The target is small ribosomal subunit protein bS20 from Nitrospirota.

Target sequence: MKRARQALKRNLHNKAIRSGVKTVIKKVETATASGNREDAGKSLIKAVKALNKAASKGVIPKNTASRNISRLTRKVNALQPRADLSQAGAA

Starting binder, a nanobody numbered sequentially along its chain: QLQLVESGGGLVQAGGSLRLSCTASGSTFIMGWFRQGPGKEREFVAYILIKSGNTYYADSVKGRFTISRDNAKNTLYLQMNSLKSEDTAVYYCAAFARSRGVVLEVWGKGTRVTVSS

Co-folded model of the target and the binder:
Amino acid sequence: MKRARQALKRNLHNKAIRSGVKTVIKKVETATASGNREDAGKSLIKAVKALNKAASKGVIPKNTASRNISRLTRKVNALQPRADLSQAGAA
Amino acid sequence: QLQLVESGGGLVQAGGSLRLSCTASGSTFIMGWFRQGPGKEREFVAYILIKSGNTYYADSVKGRFTISRDNAKNTLYLQMNSLKSEDTAVYYCAAFARSRGVVLEVWGKGTRVTVSS
Repeated sequence: MKRARQALKRNLHNKAIRSGVKTVIKKVETATASGNREDAGKSLIKAVKALNKAASKGVIPKNTASRNISRLTRKVNALQPRADLSQAGAA
Repeated sequence: QLQLVESGGGLVQAGGSLRLSCTASGSTFIMGWFRQGPGKEREFVAYILIKSGNTYYADSVKGRFTISRDNAKNTLYLQMNSLKSEDTAVYYCAAFARSRGVVLEVWGKGTRVTVSS
């Protein structure tokens, strides 16, 4: 009885951490897809810190966190400042 | 085993300028500056993505601070202009690096900046 209750509580806590990680990843992806460089940069550092923290707590595997950090960093690296000034005029 | 060594802190009068340096002993993919003022939580100042060179700033320092990097020297800089008393803090260099397939978050020991009026 006690072990089943403790396991449920741990599972709910880990689910909340994984849900929070998914949220920060989505913010980076949304900002990069919309071309919002400032929001993408602000979101990236938050996502990198959250992924690394979740891995250090053992909620997600360390190599999973590393692959997501690399993927998100690559997306934000592709958002070049002013390289596509015509973007504002294309609409 | 990645080490970050900050330098360049000191006492400066309001309106003055100061340049911080941070030398990394190994490869990084994100580097930045954070600061902690007296009685405050550590806050983000600026960071640079090493591959693209893209830079990002906290709103409180935009237009006054410039982050840059000398790739050949593996050294990060923070040029701080138009300094205000609220910029008084210990400034920490931070980096993200890869080691054995995982990401490590590494911090320097910090360098103190005091802005007097």

All structures and binding outcomes here are computed predictions, not laboratory measurements.

## Trial 1: Glu105

Mutating binder glutamate 105 to leucine gives a variant that ranks far worse than the starting design, which remains the template. Glu105 forms a salt bridge with target Lys49, and with leucine the binder cannot be placed confidently. The likely cause is that an uncharged side chain cannot replace that pairing.

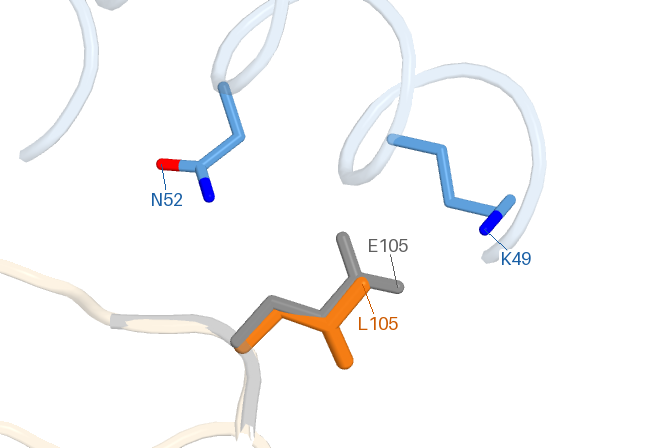
Glutamate 105 to leucine, overlaid on the template's pose, with the old side chain gray, the new one orange, and target Lys49 and Asn52 blue. Only one of the repeated predictions is pictured each time, with dashes for its possible hydrogen bonds; some don't hold up in repeat predictions, and the text doesn't count them.

## Trial 2: Asn54

With binder asparagine 54 changed to aspartate, the design comes out far behind in the prediction. Asn54 only grazes target Val76, Asn77, Gln80 and Pro81, yet the variant has no reliable pose. Such faint contacts do not explain the loss, though the added negative charge may be responsible.

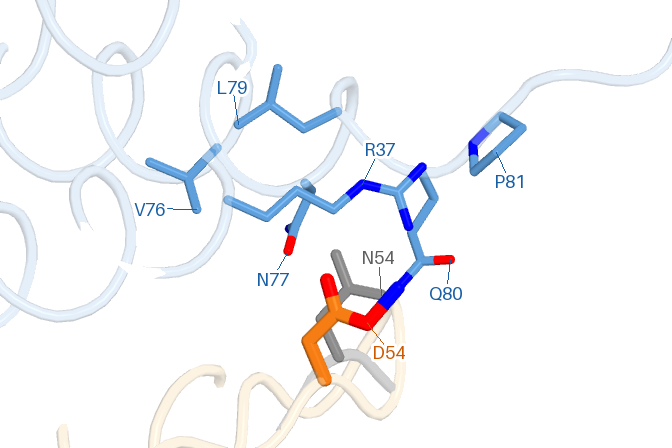
Asparagine 54 to aspartate, with target Val76, Asn77, Gln80 and Pro81.

## Trial 3: Tyr47

Changing binder tyrosine 47 to lysine is far inferior by the score. The tyrosine lies against target Gly41 and Ile45 and hydrogen-bonds to the Gly41 backbone, whereas lysine leaves the binder's placement uncertain. Glycine exposes a flat patch on a helix, which probably suits a ring better than a flexible, charged chain.

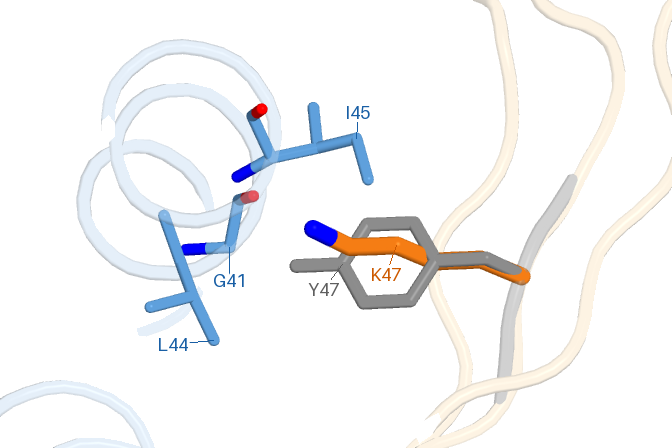
Tyrosine 47 to lysine, overlaid on the template's pose, with target Gly41, Leu44 and Ile45.

## Trial 4: Leu49

The mutation of binder leucine 49 to phenylalanine ranks worse. Leucine nestles among target Leu44, Val76 and Asn77, while the variant yields no dependable complex. Both side chains are hydrophobic, so the ring's size or shape is the likelier problem.

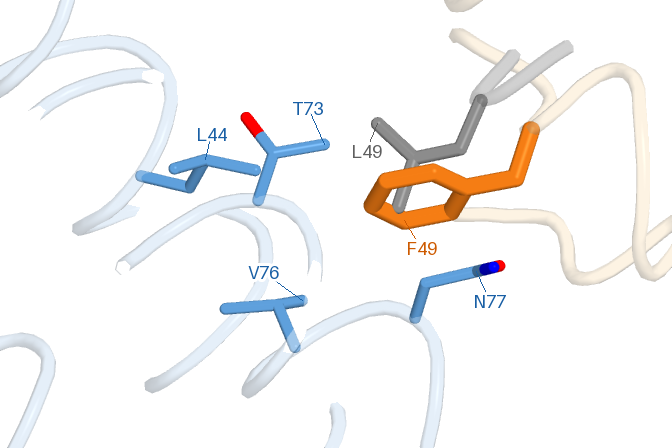
Leucine 49 to phenylalanine, with target Leu44, Val76 and Asn77.

## Trial 5: Phe96 and Glu105

Two binder mutations, phenylalanine 96 to methionine and glutamate 105 to leucine, together come out far behind. In the template, Phe96 touches target Val48 and Glu105 pairs with target Lys49; the variant has no trustworthy pose. Leucine 105 alone is already very costly, so methionine's effect cannot be separated out.

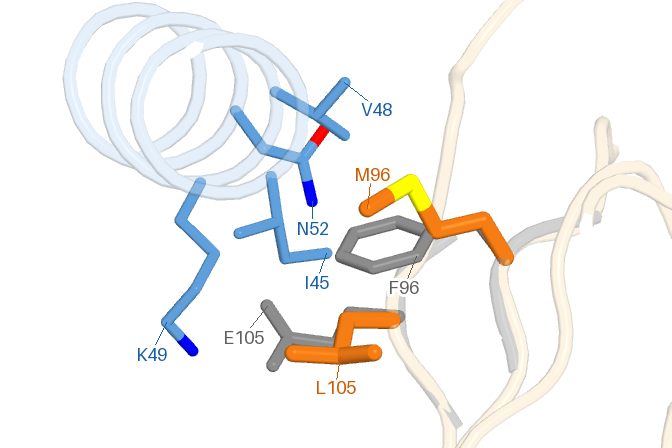
Phenylalanine 96 to methionine and glutamate 105 to leucine, overlaid on the template's pose, with target Val48 and Lys49.

## Trial 6: Tyr47

Mutating binder tyrosine 47 to threonine is inferior by the score. Threonine still reaches target Ile45 but loses both the packing and the hydrogen bond at Gly41, and binder Ser52 loses its backbone hydrogen bond to target Asn77. New contacts from binder Ile30, Phe44 and Tyr56 apparently do not make up for the missing ring.

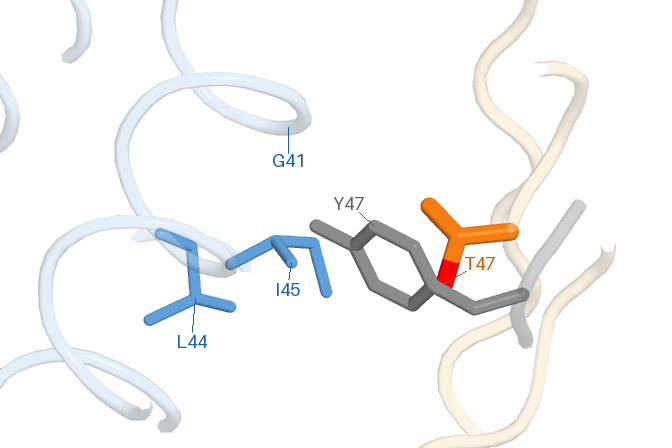
Tyrosine 47 to threonine, with target Gly41, Leu44 and Ile45.

## Trial 7: Arg98

Changing binder arginine 98 to tyrosine ranks better, and this variant becomes the template. Arginine hydrogen-bonds to target Ser70, whereas tyrosine rests against it. Elsewhere, binder Phe96 gains contact with target Ile45, and the backbone of binder Val103 hydrogen-bonds to target Ser66. The ring may help the whole loop settle against the target's helices.

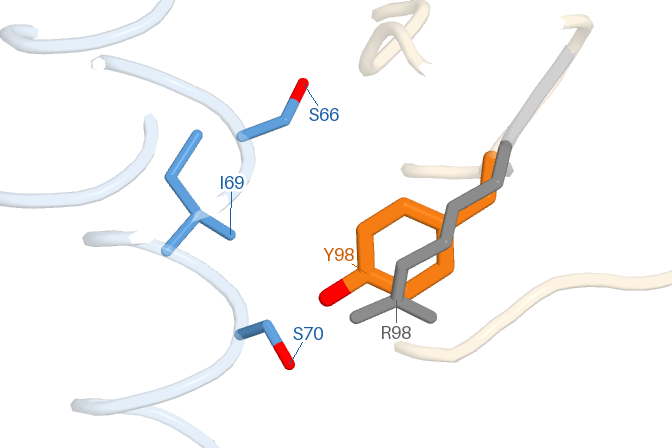
Arginine 98 to tyrosine, with target Ser66, Ile69 and Ser70.

## Trial 8: Val102

The mutation of binder valine 102 to threonine comes out ahead in the prediction and is carried forward. Both residues touch target Lys62, and binder Val103 loses its new hydrogen bond, so the contacts do not explain the gain. Threonine has a similar shape but carries a hydroxyl, which may be more comfortable beside a lysine.

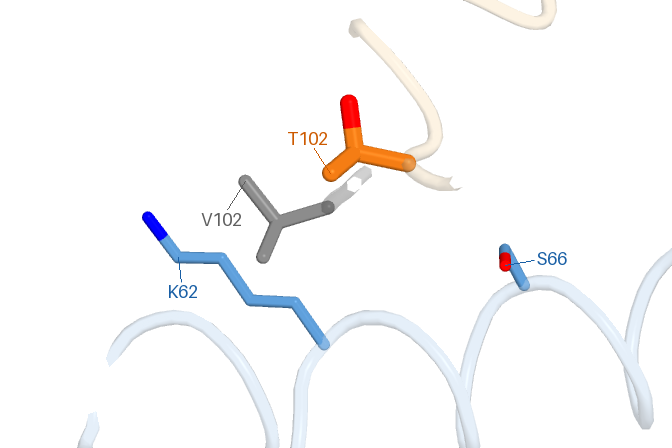
Valine 102 to threonine, with target Lys62 and Ser66.

## Trial 9: Leu49

Mutating binder leucine 49 to valine ranks far worse. Leucine spans target Leu44, Val76 and Asn77, and with valine no convincing pose emerges. Since the larger phenylalanine also loses ground, this site seems to need leucine's particular reach and shape.

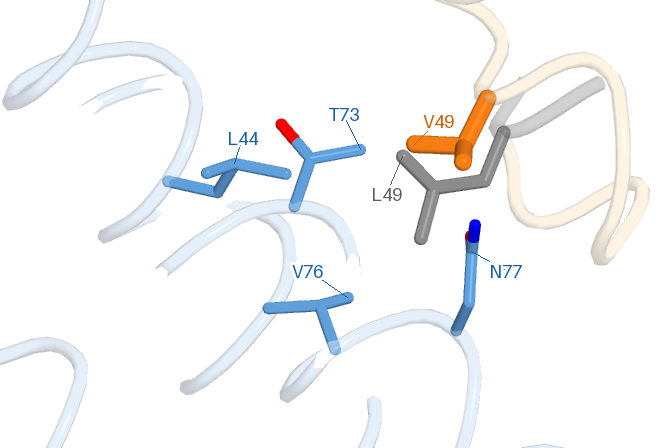
Leucine 49 to valine, with target Leu44, Val76 and Asn77.

## Trial 10: Tyr56

With binder tyrosine 56 changed to histidine, the design is far inferior by the score. Tyrosine covers target Gly41, while histidine merely brushes target Glu38. The smaller, more polar ring probably fits this surface poorly, and a new contact between binder Ile30 and target Ile45 does not compensate.

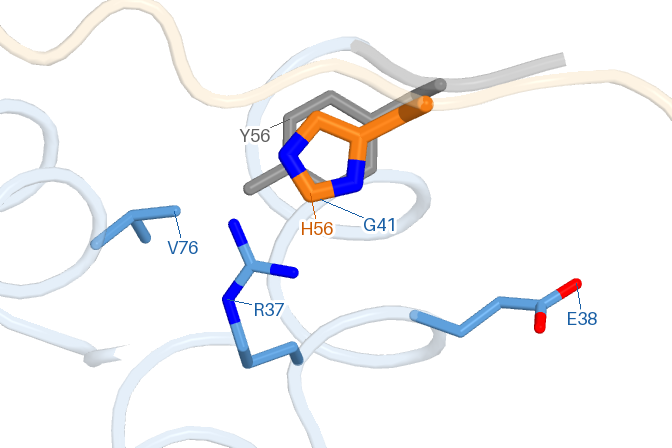
Tyrosine 56 to histidine, with target Arg37, Glu38 and Gly41.

## Trial 11: Thr28 and Asn54

Changing binder threonine 28 to alanine and asparagine 54 to serine leaves the ranking about the same, and neither is kept. Position 28 has no stable target contact in either form. Ser54 hydrogen-bonds to target Gln80, where asparagine only skims Val76 and Asn77, and binder Phe34 gains contact with target Ile45. Added contacts do not necessarily lift a design.

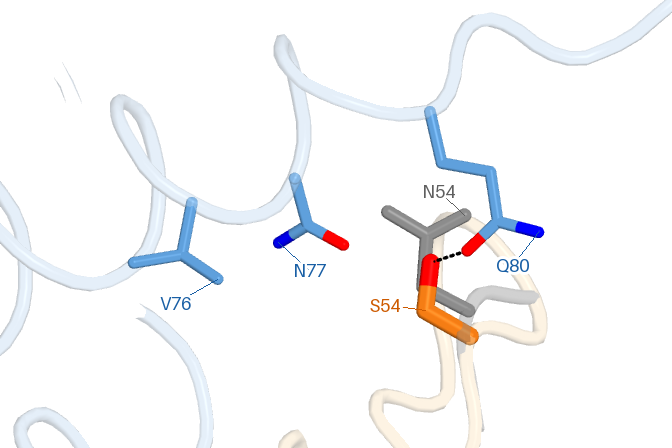
Asparagine 54 to serine, with target Val76, Asn77 and Gln80.

## Trial 12: Phe96

Mutating binder phenylalanine 96 to isoleucine puts the design far behind in the prediction. The ring sits on target Ile45 and Val48, and without it the binder's position is uncertain. Isoleucine is shorter and branches near the backbone, so it probably cannot cover the same hydrophobic patch.

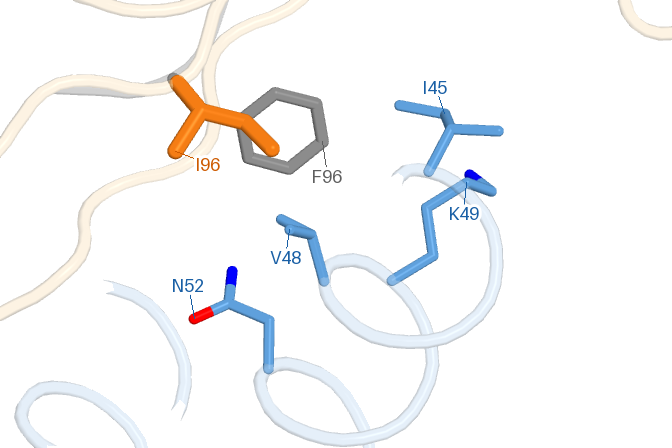
Phenylalanine 96 to isoleucine, overlaid on the template's pose, with target Ile45 and Val48.

## Trial 13: Asn54 and Tyr56

The binder mutations asparagine 54 to glycine and tyrosine 56 to phenylalanine are together superior by the score, and both enter the template. Phe56 keeps the contact with target Gly41 and adds Arg37, while position 54 shifts its light touch from target Val76 and Asn77 to Gq80's neighbourhood, grazing that glutamine. Binder Phe34 and Ser52 gain packing against target Ile45 and Gln80 respectively, though binder Leu49 lets go of target Leu44. A more flexible loop or a less polar ring could help, but neither mutation is tested alone.

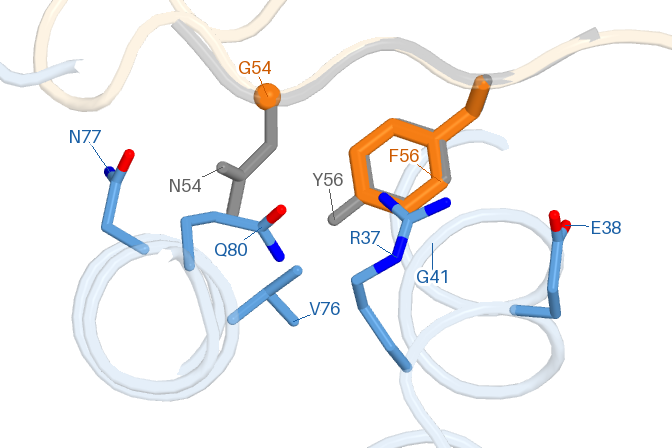
Tyrosine 56 to phenylalanine and asparagine 54 to glycine, with target Arg37, Gly41 and Gln80.

## Trial 14: Ile50 and Ser52

Changing binder isoleucine 50 to valine and serine 52 to lysine ranks worse. Ser52 hydrogen-bonds to target Asn77 through both backbone and side chain and also touches Gln80; lysine retains only packing against Asn77. Those lost bonds are a plausible cause. Position 50 makes no lasting target contact, but an indirect effect from valine remains possible.

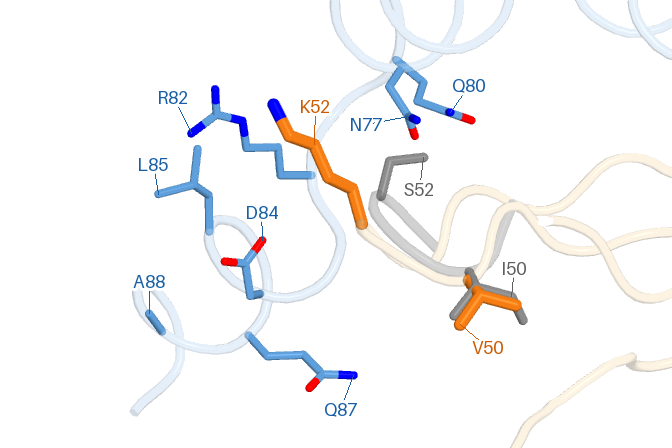
Serine 52 to lysine and isoleucine 50 to valine, with target Asn77 and Gln80.

## Trial 15: Gly53

The mutation of binder glycine 53 to arginine comes out about level, so the template stands. Neither residue engages the target consistently, which may be why so large a change is tolerated. Binder Lys51 picks up a contact with target Ala88, without evident benefit.

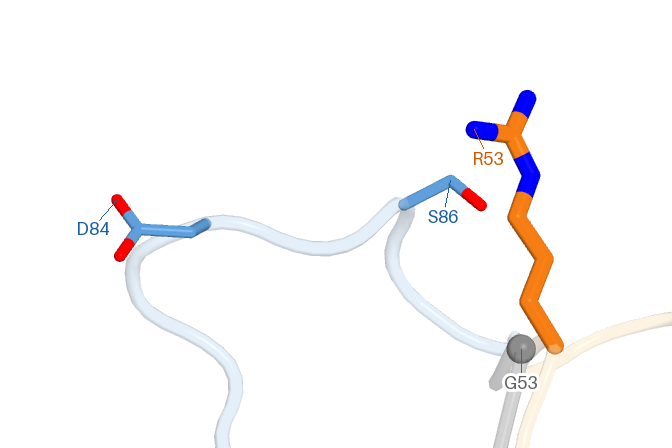
Glycine 53 to arginine, with target Asp84 and Ser86.

## Trial 16: Ser27

Mutating binder serine 27 to glutamine is roughly equivalent by the score and is not adopted. Neither side chain holds a contact with the target, consistent with a position that contributes little to the interface.

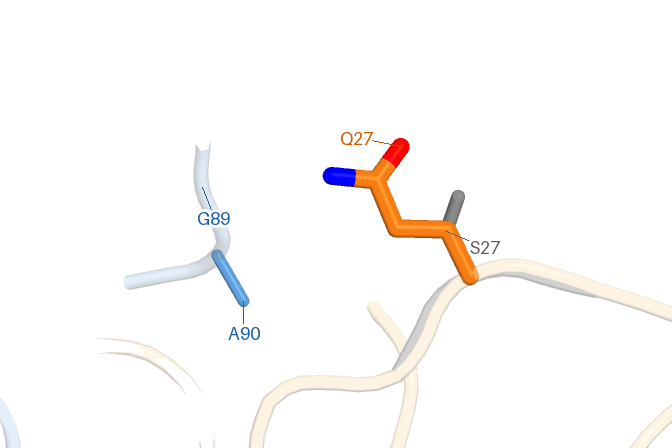
Serine 27 to glutamine, with target Gly89 and Ala90.

## Trial 17: Tyr98

With binder tyrosine 98 changed to phenylalanine, the design ranks about the same, and tyrosine stays. Phenylalanine keeps the contact with target Ser70 and adds Ile69, while binder Gly101 loses its backbone hydrogen bond to target Ser66. This suggests that the ring matters more here than the hydroxyl.

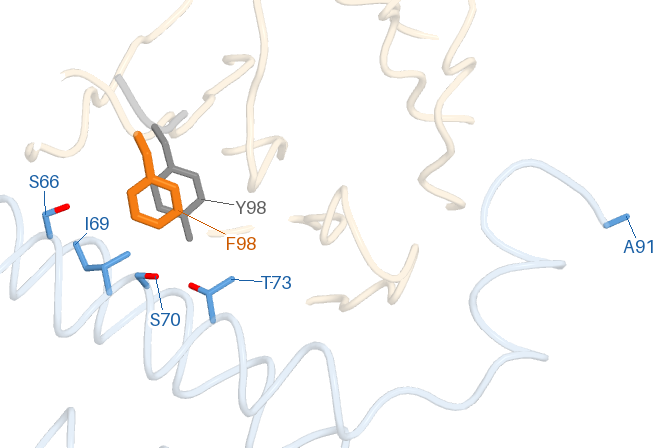
Tyrosine 98 to phenylalanine, with target Ser66, Ile69 and Ser70.

## Trial 18: Phe56 and Tyr98

Changing binder phenylalanine 56 to tyrosine and tyrosine 98 to arginine comes out behind in the prediction. Both positions keep their packing and add hydrogen bonds, Tyr56 to target Gln80 and Arg98 to target Ser70, but binder Phe96 loses target Ile45. That mirrors trial 7 and hints at a cost from arginine, although the paired mutations leave each one's share open.

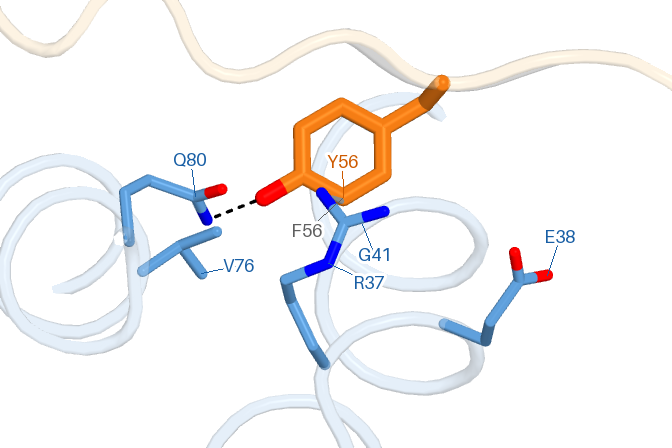
Phenylalanine 56 to tyrosine, with target Arg37, Gly41 and Gln80.

## The best design and what the target favors

The best design is the template from trial 13, which ranks far better than the start. It carries asparagine 54 to glycine, tyrosine 56 to phenylalanine, arginine 98 to tyrosine and valine 102 to threonine, and its interface is predicted with confidence.

Final sequence: QLQLVESGGGLVQAGGSLRLSCTASGSTFIMGWFRQGPGKEREFVAYILIKSGGTFYADSVKGRFTISRDNAKNTLYLQMNSLKSEDTAVYYCAAFAYSRGTVLEVWGKGTRVTVSS

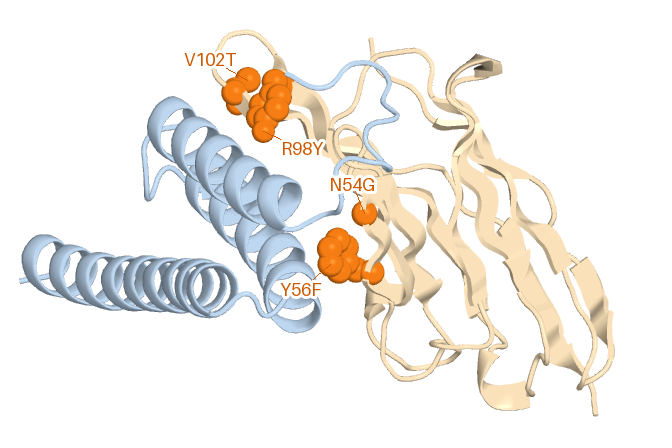
The final complex, with the target pale blue, the binder pale orange and the side chains that differ from the start as orange spheres.

The predictions favor aromatic rings laid against this target's helices: binder Tyr47 on target Gly41 and Ile45, binder Phe56 on target Arg37 and Gly41, binder Phe96 on target Ile45 and Val48, and tyrosine or phenylalanine at binder position 98 on target Ser70. Beside target Val76 and Asn77, they prefer leucine at binder position 49 to either a larger or a smaller replacement.

Around this packing, they favor an acidic binder Glu105 opposite target Lys49 and a small, hydrogen-bonding binder Ser52 at target Asn77. In the binder's loops, threonine is preferred to valine at 102, a small neutral residue suits 54, and positions 27, 28 and 53 tolerate the changes tried. The predictions argue against aspartate at 54, histidine at 56, losing the charge at 105, giving up the rings at 47 or 96, and probably lysine at 52.